Target: DUF1801 domain-containing protein, from Actinomycetes bacterium; the sequence may be one domain of it: MTVIDDFLVGVKEPQRSVLLELRKVILEFIPDAEECISYNLPCFKVDGKGIAGFDAYKNHNSYFPFSGHVFQELTSELEGYTFTKGSLHFSKDECLPRDLVKRLIEVRLAQAF

Starting binder, a nanobody, with residues counted sequentially along the chain: QVQLVESGGGLVQAGGSLRLACIASGRIRILYAMAWFRQAPGKEREFVAAIRLSGGTTYYGESVKGRFTISRDNAKNTVYLQMNRLKPEDTAVYFCAADLMVRDTYNRPSYYYFWGQGTQVTVSS

Every structure and outcome here is computed, with binding judged from modelled complexes and the scores given to their interfaces, and nothing has been measured.

## Trial 1: Arg103→Lys

What does the mutation Arg103→Lys, in the binder's CDR3, do to the starting design?

Prediction: it is expected to reduce affinity greatly, so arginine stays. Arg103 forms a salt bridge with the target's Glu106. Lysine is also positive, yet the model finds no dependable placement for the variant. Positive charge alone therefore seems insufficient; the different size and shape of arginine's charged group may matter.

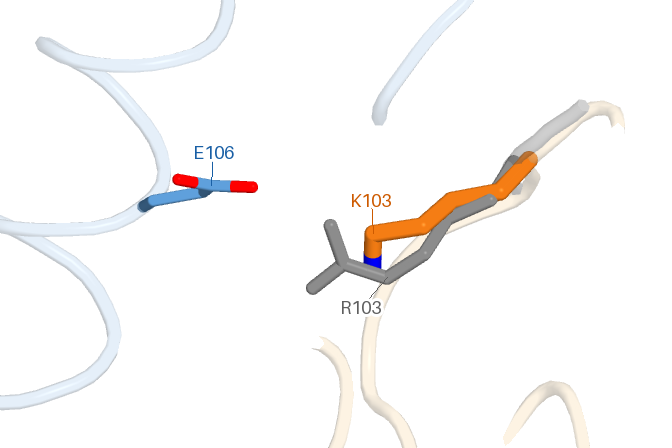
Close-up of Arg103→Lys beside the target's Glu106, with the old side chain gray, the new one orange and the target blue. Here and below, any dashes link polar atoms that lie close in one sampled model; the text follows the consensus of the predictions, so the two can differ.

## Trial 2: Asp104→Ser

One residue along CDR3, how does the binder fare with Asp104→Ser?

Prediction: it is a far poorer predicted binder than the running best, which remains the starting design. Asp104 makes a salt bridge with the target's Arg98. Serine is polar but uncharged, so it cannot replace that bridge, and this loss probably contributes to the model's failure to settle on a binding arrangement.

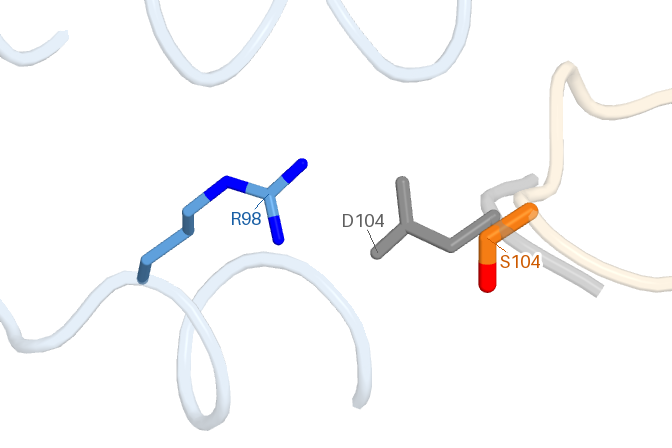
Close-up of Asp104→Ser beside the target's Arg98.

## Trial 3: Met101→Tyr

What if CDR3 takes an aromatic residue through Met101→Tyr?

Prediction: predicted binding is much weaker, and methionine is kept. Met101 packs against the target's Phe29, Ile105, Glu106 and Leu109. Tyrosine can also make nonpolar contacts, but it is bulkier and rigid, and may not fit where flexible methionine does. No reliable pose emerges to show where the ring would go.

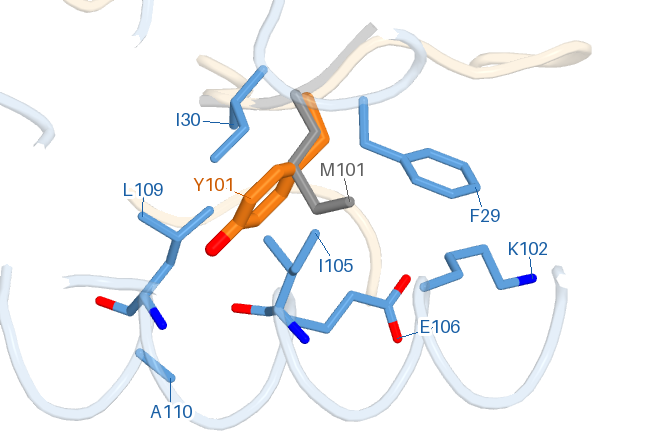
Close-up of Met101→Tyr, the variant laid onto the earlier design's pose, with the target's Phe29, Ile105, Glu106 and Leu109 among the residues drawn.

## Trial 4: Ile30→Asn and Tyr32→Arg

In CDR1, what follows from making Ile30→Asn and Tyr32→Arg together?

Prediction: the pair is far inferior by the score and is not carried forward. Ile30 packs on the target's Val46, Asp47 and Phe113; Tyr32 packs on Pro31 and Asp32, and its side chain hydrogen-bonds to the backbone of Asp32. Swapping greasy isoleucine for polar asparagine plausibly hurts, but the model gives no trustworthy pose, and the two effects cannot be separated.

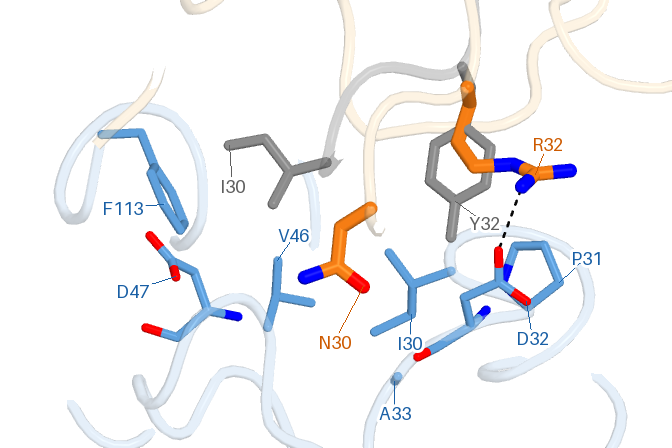
Close-up of Ile30→Asn and Tyr32→Arg, with the target's Pro31, Asp32, Val46, Asp47 and Phe113 among the residues drawn.

## Trial 5: Arg27→Tyr

Still in CDR1, can position 27 accept Arg27→Tyr?

Prediction: the predicted effect is strongly negative, and the running best keeps arginine. Arg27 packs on the target's Asp47 and forms a salt bridge with it. Tyrosine cannot make that bridge, but its bulky ring may be just as much of a problem. With no dependable pose for the variant, the contacts cannot say which matters more.

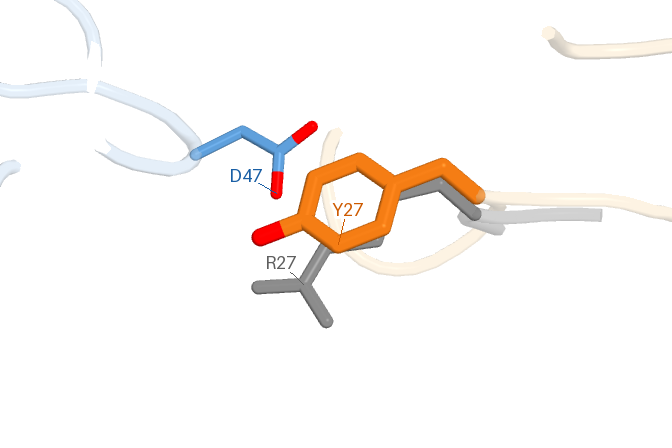
Close-up of Arg27→Tyr, the variant laid onto the earlier design's pose, beside the target's Asp47.

## Trial 6: Asp104→Gln and Phe114→Glu

How does CDR3 respond to Asp104→Gln combined with Phe114→Glu?

Prediction: this double variant is expected to reduce affinity greatly, and neither mutation is kept. Asp104 bridges to the target's Arg98, while the binder's Phe114 packs on the target's Phe113. Glutamine lacks the charge for the bridge, and glutamate puts charge where an aromatic ring met another. Either change could contribute to the lack of a settled pose.

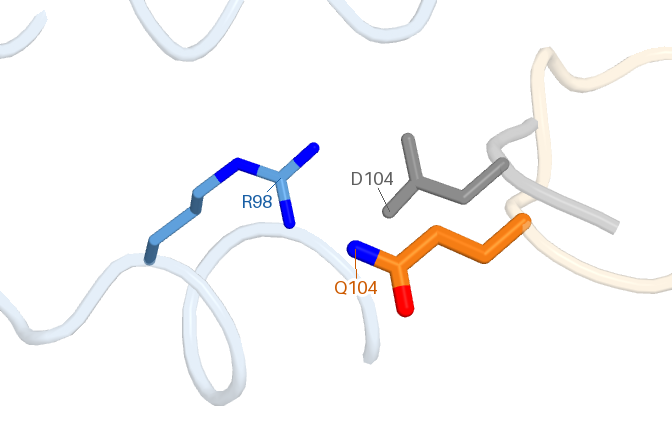
Close-up of Asp104→Gln beside the target's Arg98.

## Trial 7: Arg27→Glu and Tyr113→Ala

What happens when Arg27→Glu in CDR1 is paired with Tyr113→Ala in CDR3?

Prediction: the combination is a much poorer predicted binder, so the starting design continues as the running best. Glutamate would set a negative charge near the target's Asp47, where Arg27 had bridged. Alanine is too small to match Tyr113, which packs on Leu109 and Ala110 and hydrogen-bonds through its side chain to the backbone of Glu106. Both losses are plausible causes, but the model offers no clear pose to weigh them.

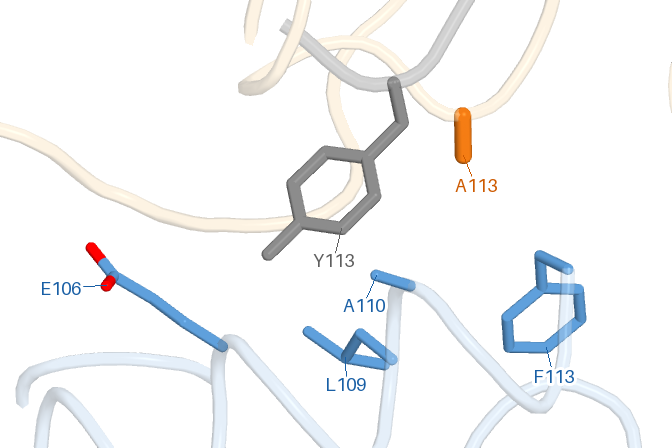
Close-up of Tyr113→Ala, with the target's Glu106, Leu109, Ala110 and Phe113 drawn.

## Trial 8: Ile28→Thr, Thr57→Ser and Leu100→Met

Three mutations arrive at once: Ile28→Thr in CDR1, Thr57→Ser in CDR2 and Leu100→Met in CDR3. What is their joint effect?

Prediction: predicted binding is stronger, and all three enter the running best. Positions 28 and 57 have no steady target contact before or after. Met100 keeps the packing of Leu100 on the target's Leu109 and Phe113. Arg27 newly packs on Phe113, though it also comes near the like-charged Lys49. These contacts do not clearly explain the gain, nor show which mutation earns it.

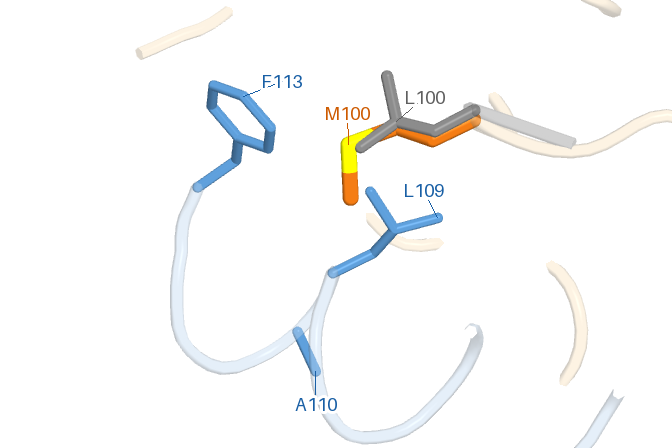
Close-up of Leu100→Met, with the target's Leu109, Ala110 and Phe113 drawn.

## Trial 9: Asp104→Gly

With the new running best as the background, what does Asp104→Gly do?

Prediction: it is far inferior by the score, and aspartate remains. Glycine has no side chain with which to keep the salt bridge to the target's Arg98. It may also loosen the CDR3 loop, but the clearest loss is the charge. The variant's own placement is too uncertain to read.

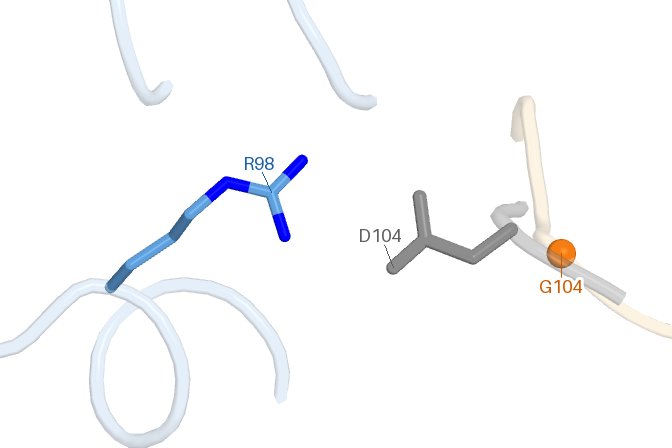
Close-up of Asp104→Gly beside the target's Arg98.

## Trial 10: Tyr32→Ala, Arg52→Ser and Met100→Leu

What becomes of the binder with Tyr32→Ala in CDR1, Arg52→Ser in CDR2 and Met100→Leu in CDR3?

Prediction: the trio is expected to reduce affinity greatly, and none is carried forward. Tyr32 had packed on the target's Ile30, Pro31 and Asp32 and hydrogen-bonded to the backbone of Asp32; small Ala32 holds no steady contact. Leu100 still packs on Leu109 and Phe113, and position 52 touches nothing steadily in either case. Lost packing at 32 is a likely contributor, but the trial does not isolate it.

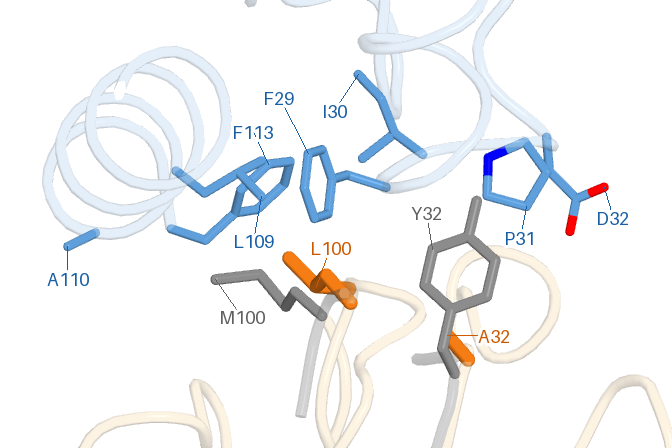
Close-up of Tyr32→Ala and Met100→Leu, with the target's Pro31, Asp32, Leu109 and Phe113 among the residues drawn.

## Trial 11: Tyr32→Phe and Met101→Ile

Does the running best tolerate Tyr32→Phe together with Met101→Ile?

Prediction: predicted binding is much weaker, so Tyr32 and Met101 both stay. Phenylalanine keeps an aromatic ring but lacks the hydroxyl behind tyrosine's hydrogen bond to the backbone of Asp32. Isoleucine stays nonpolar but has a different, branched shape from methionine, which packs on Phe29, Ile105, Glu106 and Leu109. Without a reliable pose, the blame cannot be divided.

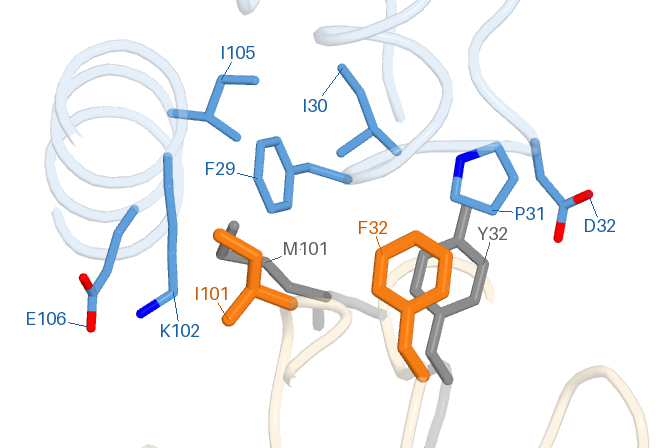
Close-up of Tyr32→Phe and Met101→Ile, with the target's Phe29, Pro31, Asp32, Ile105 and Glu106 among the residues drawn.

## Trial 12: Tyr113→Phe

What does removing a single hydroxyl, by Tyr113→Phe in CDR3, do?

Prediction: the variant is a better predicted binder, and Phe113 joins the running best. The hydrogen bond to the backbone of the target's Glu106 disappears, while packing on Leu109 and Ala110 remains. A less polar ring may suit these nonpolar neighbors better. Arg27 also loses its packing on the target's Phe113 and its closeness to Lys49.

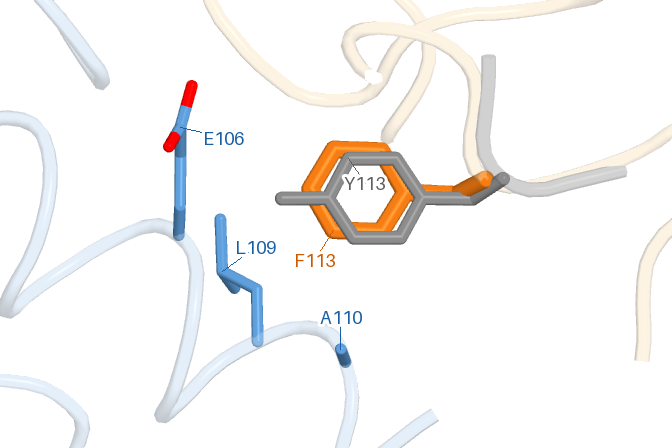
Close-up of Tyr113→Phe, with the target's Glu106, Leu109 and Ala110 drawn.

## Trial 13: Phe113→Gln

And if the same position turns polar, through Phe113→Gln?

Prediction: the predicted effect is strongly negative, and phenylalanine is retained. Gln113 makes only marginal contact with the target's Leu109 and Ala110, where the ring had packed. Glutamine is polar and lacks an aromatic face, a plausible reason for the drop. Elsewhere, Ile30 loses its contact with the target's Phe113 and Arg103 its packing on Glu106, though the binder's Phe114 gains packing on Phe113.

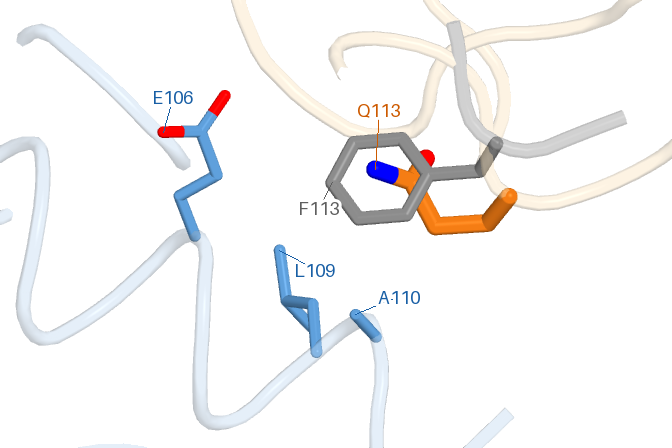
Close-up of Phe113→Gln, with the target's Glu106, Leu109 and Ala110 drawn.

## Trial 14: Tyr32→Val and Phe113→Lys

What is the result of Tyr32→Val in CDR1 alongside Phe113→Lys in CDR3?

Prediction: the pair is inferior by the score, and the running best is unchanged. Val32 has no steady target contact, whereas Tyr32 had packed and hydrogen-bonded. Lys113 gives up packing on Leu109 and Ala110, but its side chain hydrogen-bonds to the backbones of Ala110 and the target's Phe113. Those polar contacts may not repay the lost nonpolar ones; the two mutations are not tested apart.

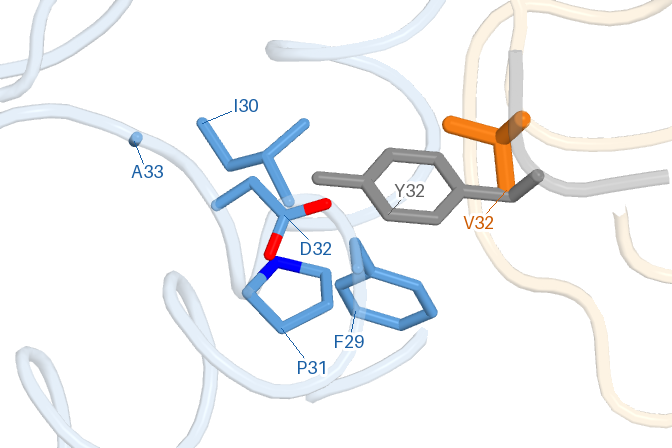
Close-up of Tyr32→Val, with the target's Phe29, Ile30, Pro31, Asp32 and Ala33 drawn.

## Trial 15: Ile30→Leu, Tyr32→Asp and Met101→Leu

How does the binder handle Ile30→Leu and Tyr32→Asp in CDR1 plus Met101→Leu in CDR3?

Prediction: affinity is expected to fall greatly, and all three are dropped. The leucines keep positions 30 and 101 nonpolar, with altered shapes. Asp32 is the sharper chemical change: it brings a negative charge near the target's own Asp32, so repulsion may play a part. The modelled placement is too unsure to confirm that or to separate the mutations.

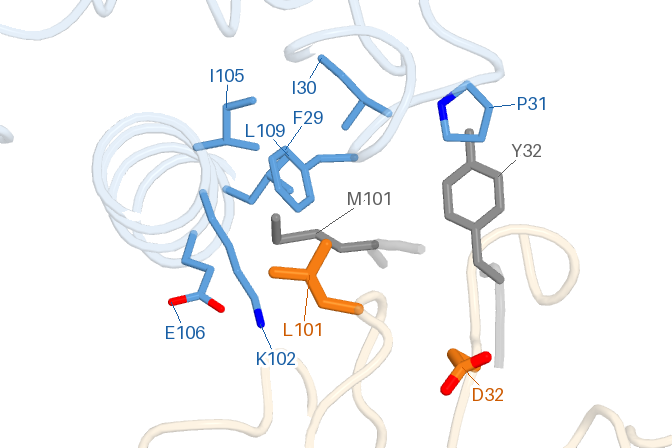
Close-up of Tyr32→Asp and Met101→Leu, with the target's Phe29, Pro31, Ile105, Glu106 and Leu109 among the residues drawn.

## Trial 16: Arg27→Leu and Tyr32→Leu

What if two CDR1 positions become nonpolar together, by Arg27→Leu and Tyr32→Leu?

Prediction: the double variant is superior by the score, and both leucines enter the running best. Leu27 loses the salt bridge with the target's Asp47 but packs on Asp47 and Phe113. Leu32 only grazes Phe29, Pro31 and Asp32, and the hydrogen bond is gone. Nonpolar packing by Leu27 may help, but the pair is tested only as a unit. The binder's Phe113 also gains packing on Glu106.

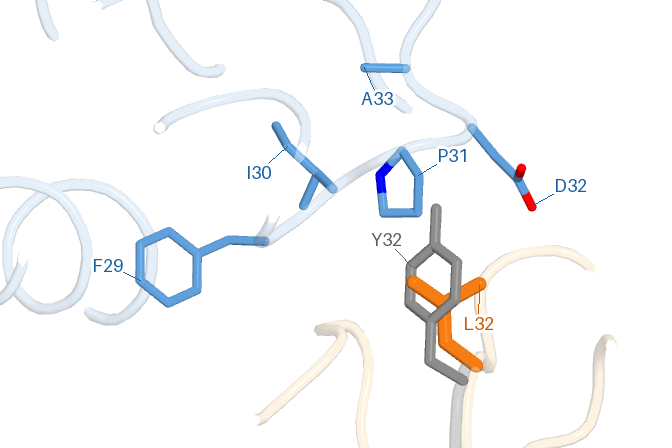
Close-up of Tyr32→Leu, with the target's Phe29, Ile30, Pro31, Asp32 and Ala33 drawn.

## Trial 17: Met100→Phe and Val102→Leu

Can CDR3 take larger nonpolar side chains through Met100→Phe and Val102→Leu?

Prediction: this is a far poorer predicted binder, and Met100 and Val102 stay. Met100 packs on the target's Leu109 and Phe113; Val102 packs on Pro31 and shares a backbone-to-backbone hydrogen bond with Phe29. Since both replacements are still nonpolar, excess bulk is a reasonable suspect, though no settled pose shows which one causes trouble.

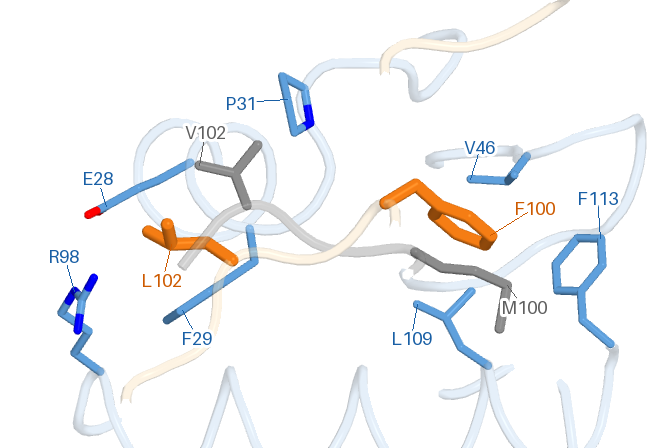
Close-up of Met100→Phe and Val102→Leu, with the target's Phe29, Pro31, Leu109 and Phe113 among the residues drawn.

## Trial 18: Met101→Ala and Phe113→Tyr

What does CDR3 lose or gain with Met101→Ala and Phe113→Tyr?

Prediction: predicted binding is much weaker, and neither mutation is adopted. Met101 packs on the target's Phe29, Lys102, Ile105, Glu106 and Leu109, a set that small alanine is unlikely to cover. Tyr113 restores the starting residue, adding a polar hydroxyl. The missing bulk at 101 is a plausible cause, but the pair has no dependable pose and its effects remain entangled.

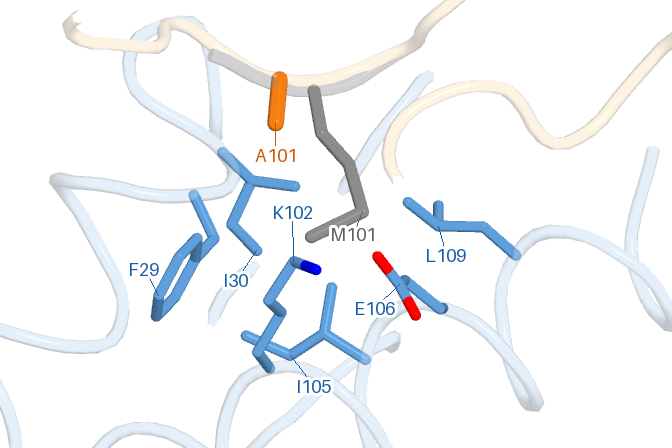
Close-up of Met101→Ala, with the target's Phe29, Lys102, Ile105, Glu106 and Leu109 among the residues drawn.

## Trial 19: Arg29→His, Ile30→Phe and Tyr111→Gln

What comes of Arg29→His and Ile30→Phe in CDR1 with Tyr111→Gln in CDR3?

Prediction: the triple variant is far inferior by the score, leaving the running best intact. His29 loses the salt bridge that Arg29 makes with the target's Asp47. Phe30 still packs on Val46 and Asp47 but no longer on the target's Phe113, and Gln111 loses a marginal contact with Glu106. The lost salt bridge may weigh most, but the trial cannot prove it.

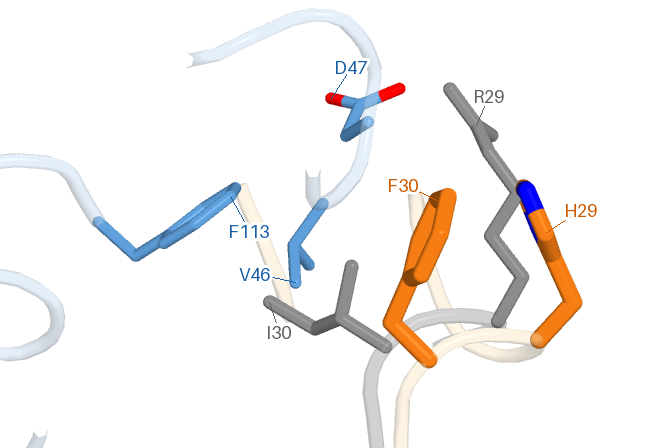
Close-up of Arg29→His and Ile30→Phe, with the target's Val46, Asp47 and Phe113 drawn.

## The overall best

Which design stands at the end? It is the one reached in trial 16, predicted to be far superior to the start. It carries Arg27→Leu, Ile28→Thr, Tyr32→Leu, Thr57→Ser, Leu100→Met and Tyr113→Phe.

Final binder: QVQLVESGGGLVQAGGSLRLACIASGLTRILLAMAWFRQAPGKEREFVAAIRLSGGSTYYGESVKGRFTISRDNAKNTVYLQMNRLKPEDTAVYFCAADMMVRDTYNRPSYYFFWGQGTQVTVSS

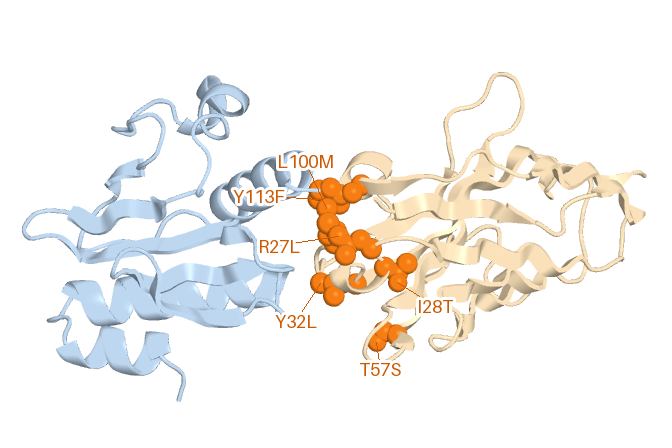
The whole final complex, with the target pale blue, the binder pale orange and the side chains that differ from the start shown as orange spheres.

## What this target wants from a binder

Which features do the predictions favor? In CDR3, they favor charges matched to the target: Arg103 facing Glu106 and Asp104 facing Arg98. Lysine at 103, and serine or glycine at 104, each fail alone. Met101 suits the surface around Phe29, Ile105 and Leu109; tyrosine fails there alone, and isoleucine, leucine and alanine fail in combinations.

At 113, a nonpolar aromatic is favored against Leu109 and Ala110. Phenylalanine improves on tyrosine, while glutamine is much worse; lysine and alanine also lose, though only alongside other mutations. Met100 and Val102 appear best left at moderate size, and Phe114 aromatic, but that advice rests on combined mutations.

In CDR1, the predictions favor nonpolar Ile30 near Val46 and the target's Phe113, and Arg29 for its bridge to Asp47, again with the doubt that comes from combined trials. Leucines at 27 and 32 work as a pair; neither is proven alone. Hydrogen bonds at 32 and 113 can evidently be given up when the rest of the interface holds. The main things to avoid are lost charge pairing at 103 and 104 and polar replacements at 113.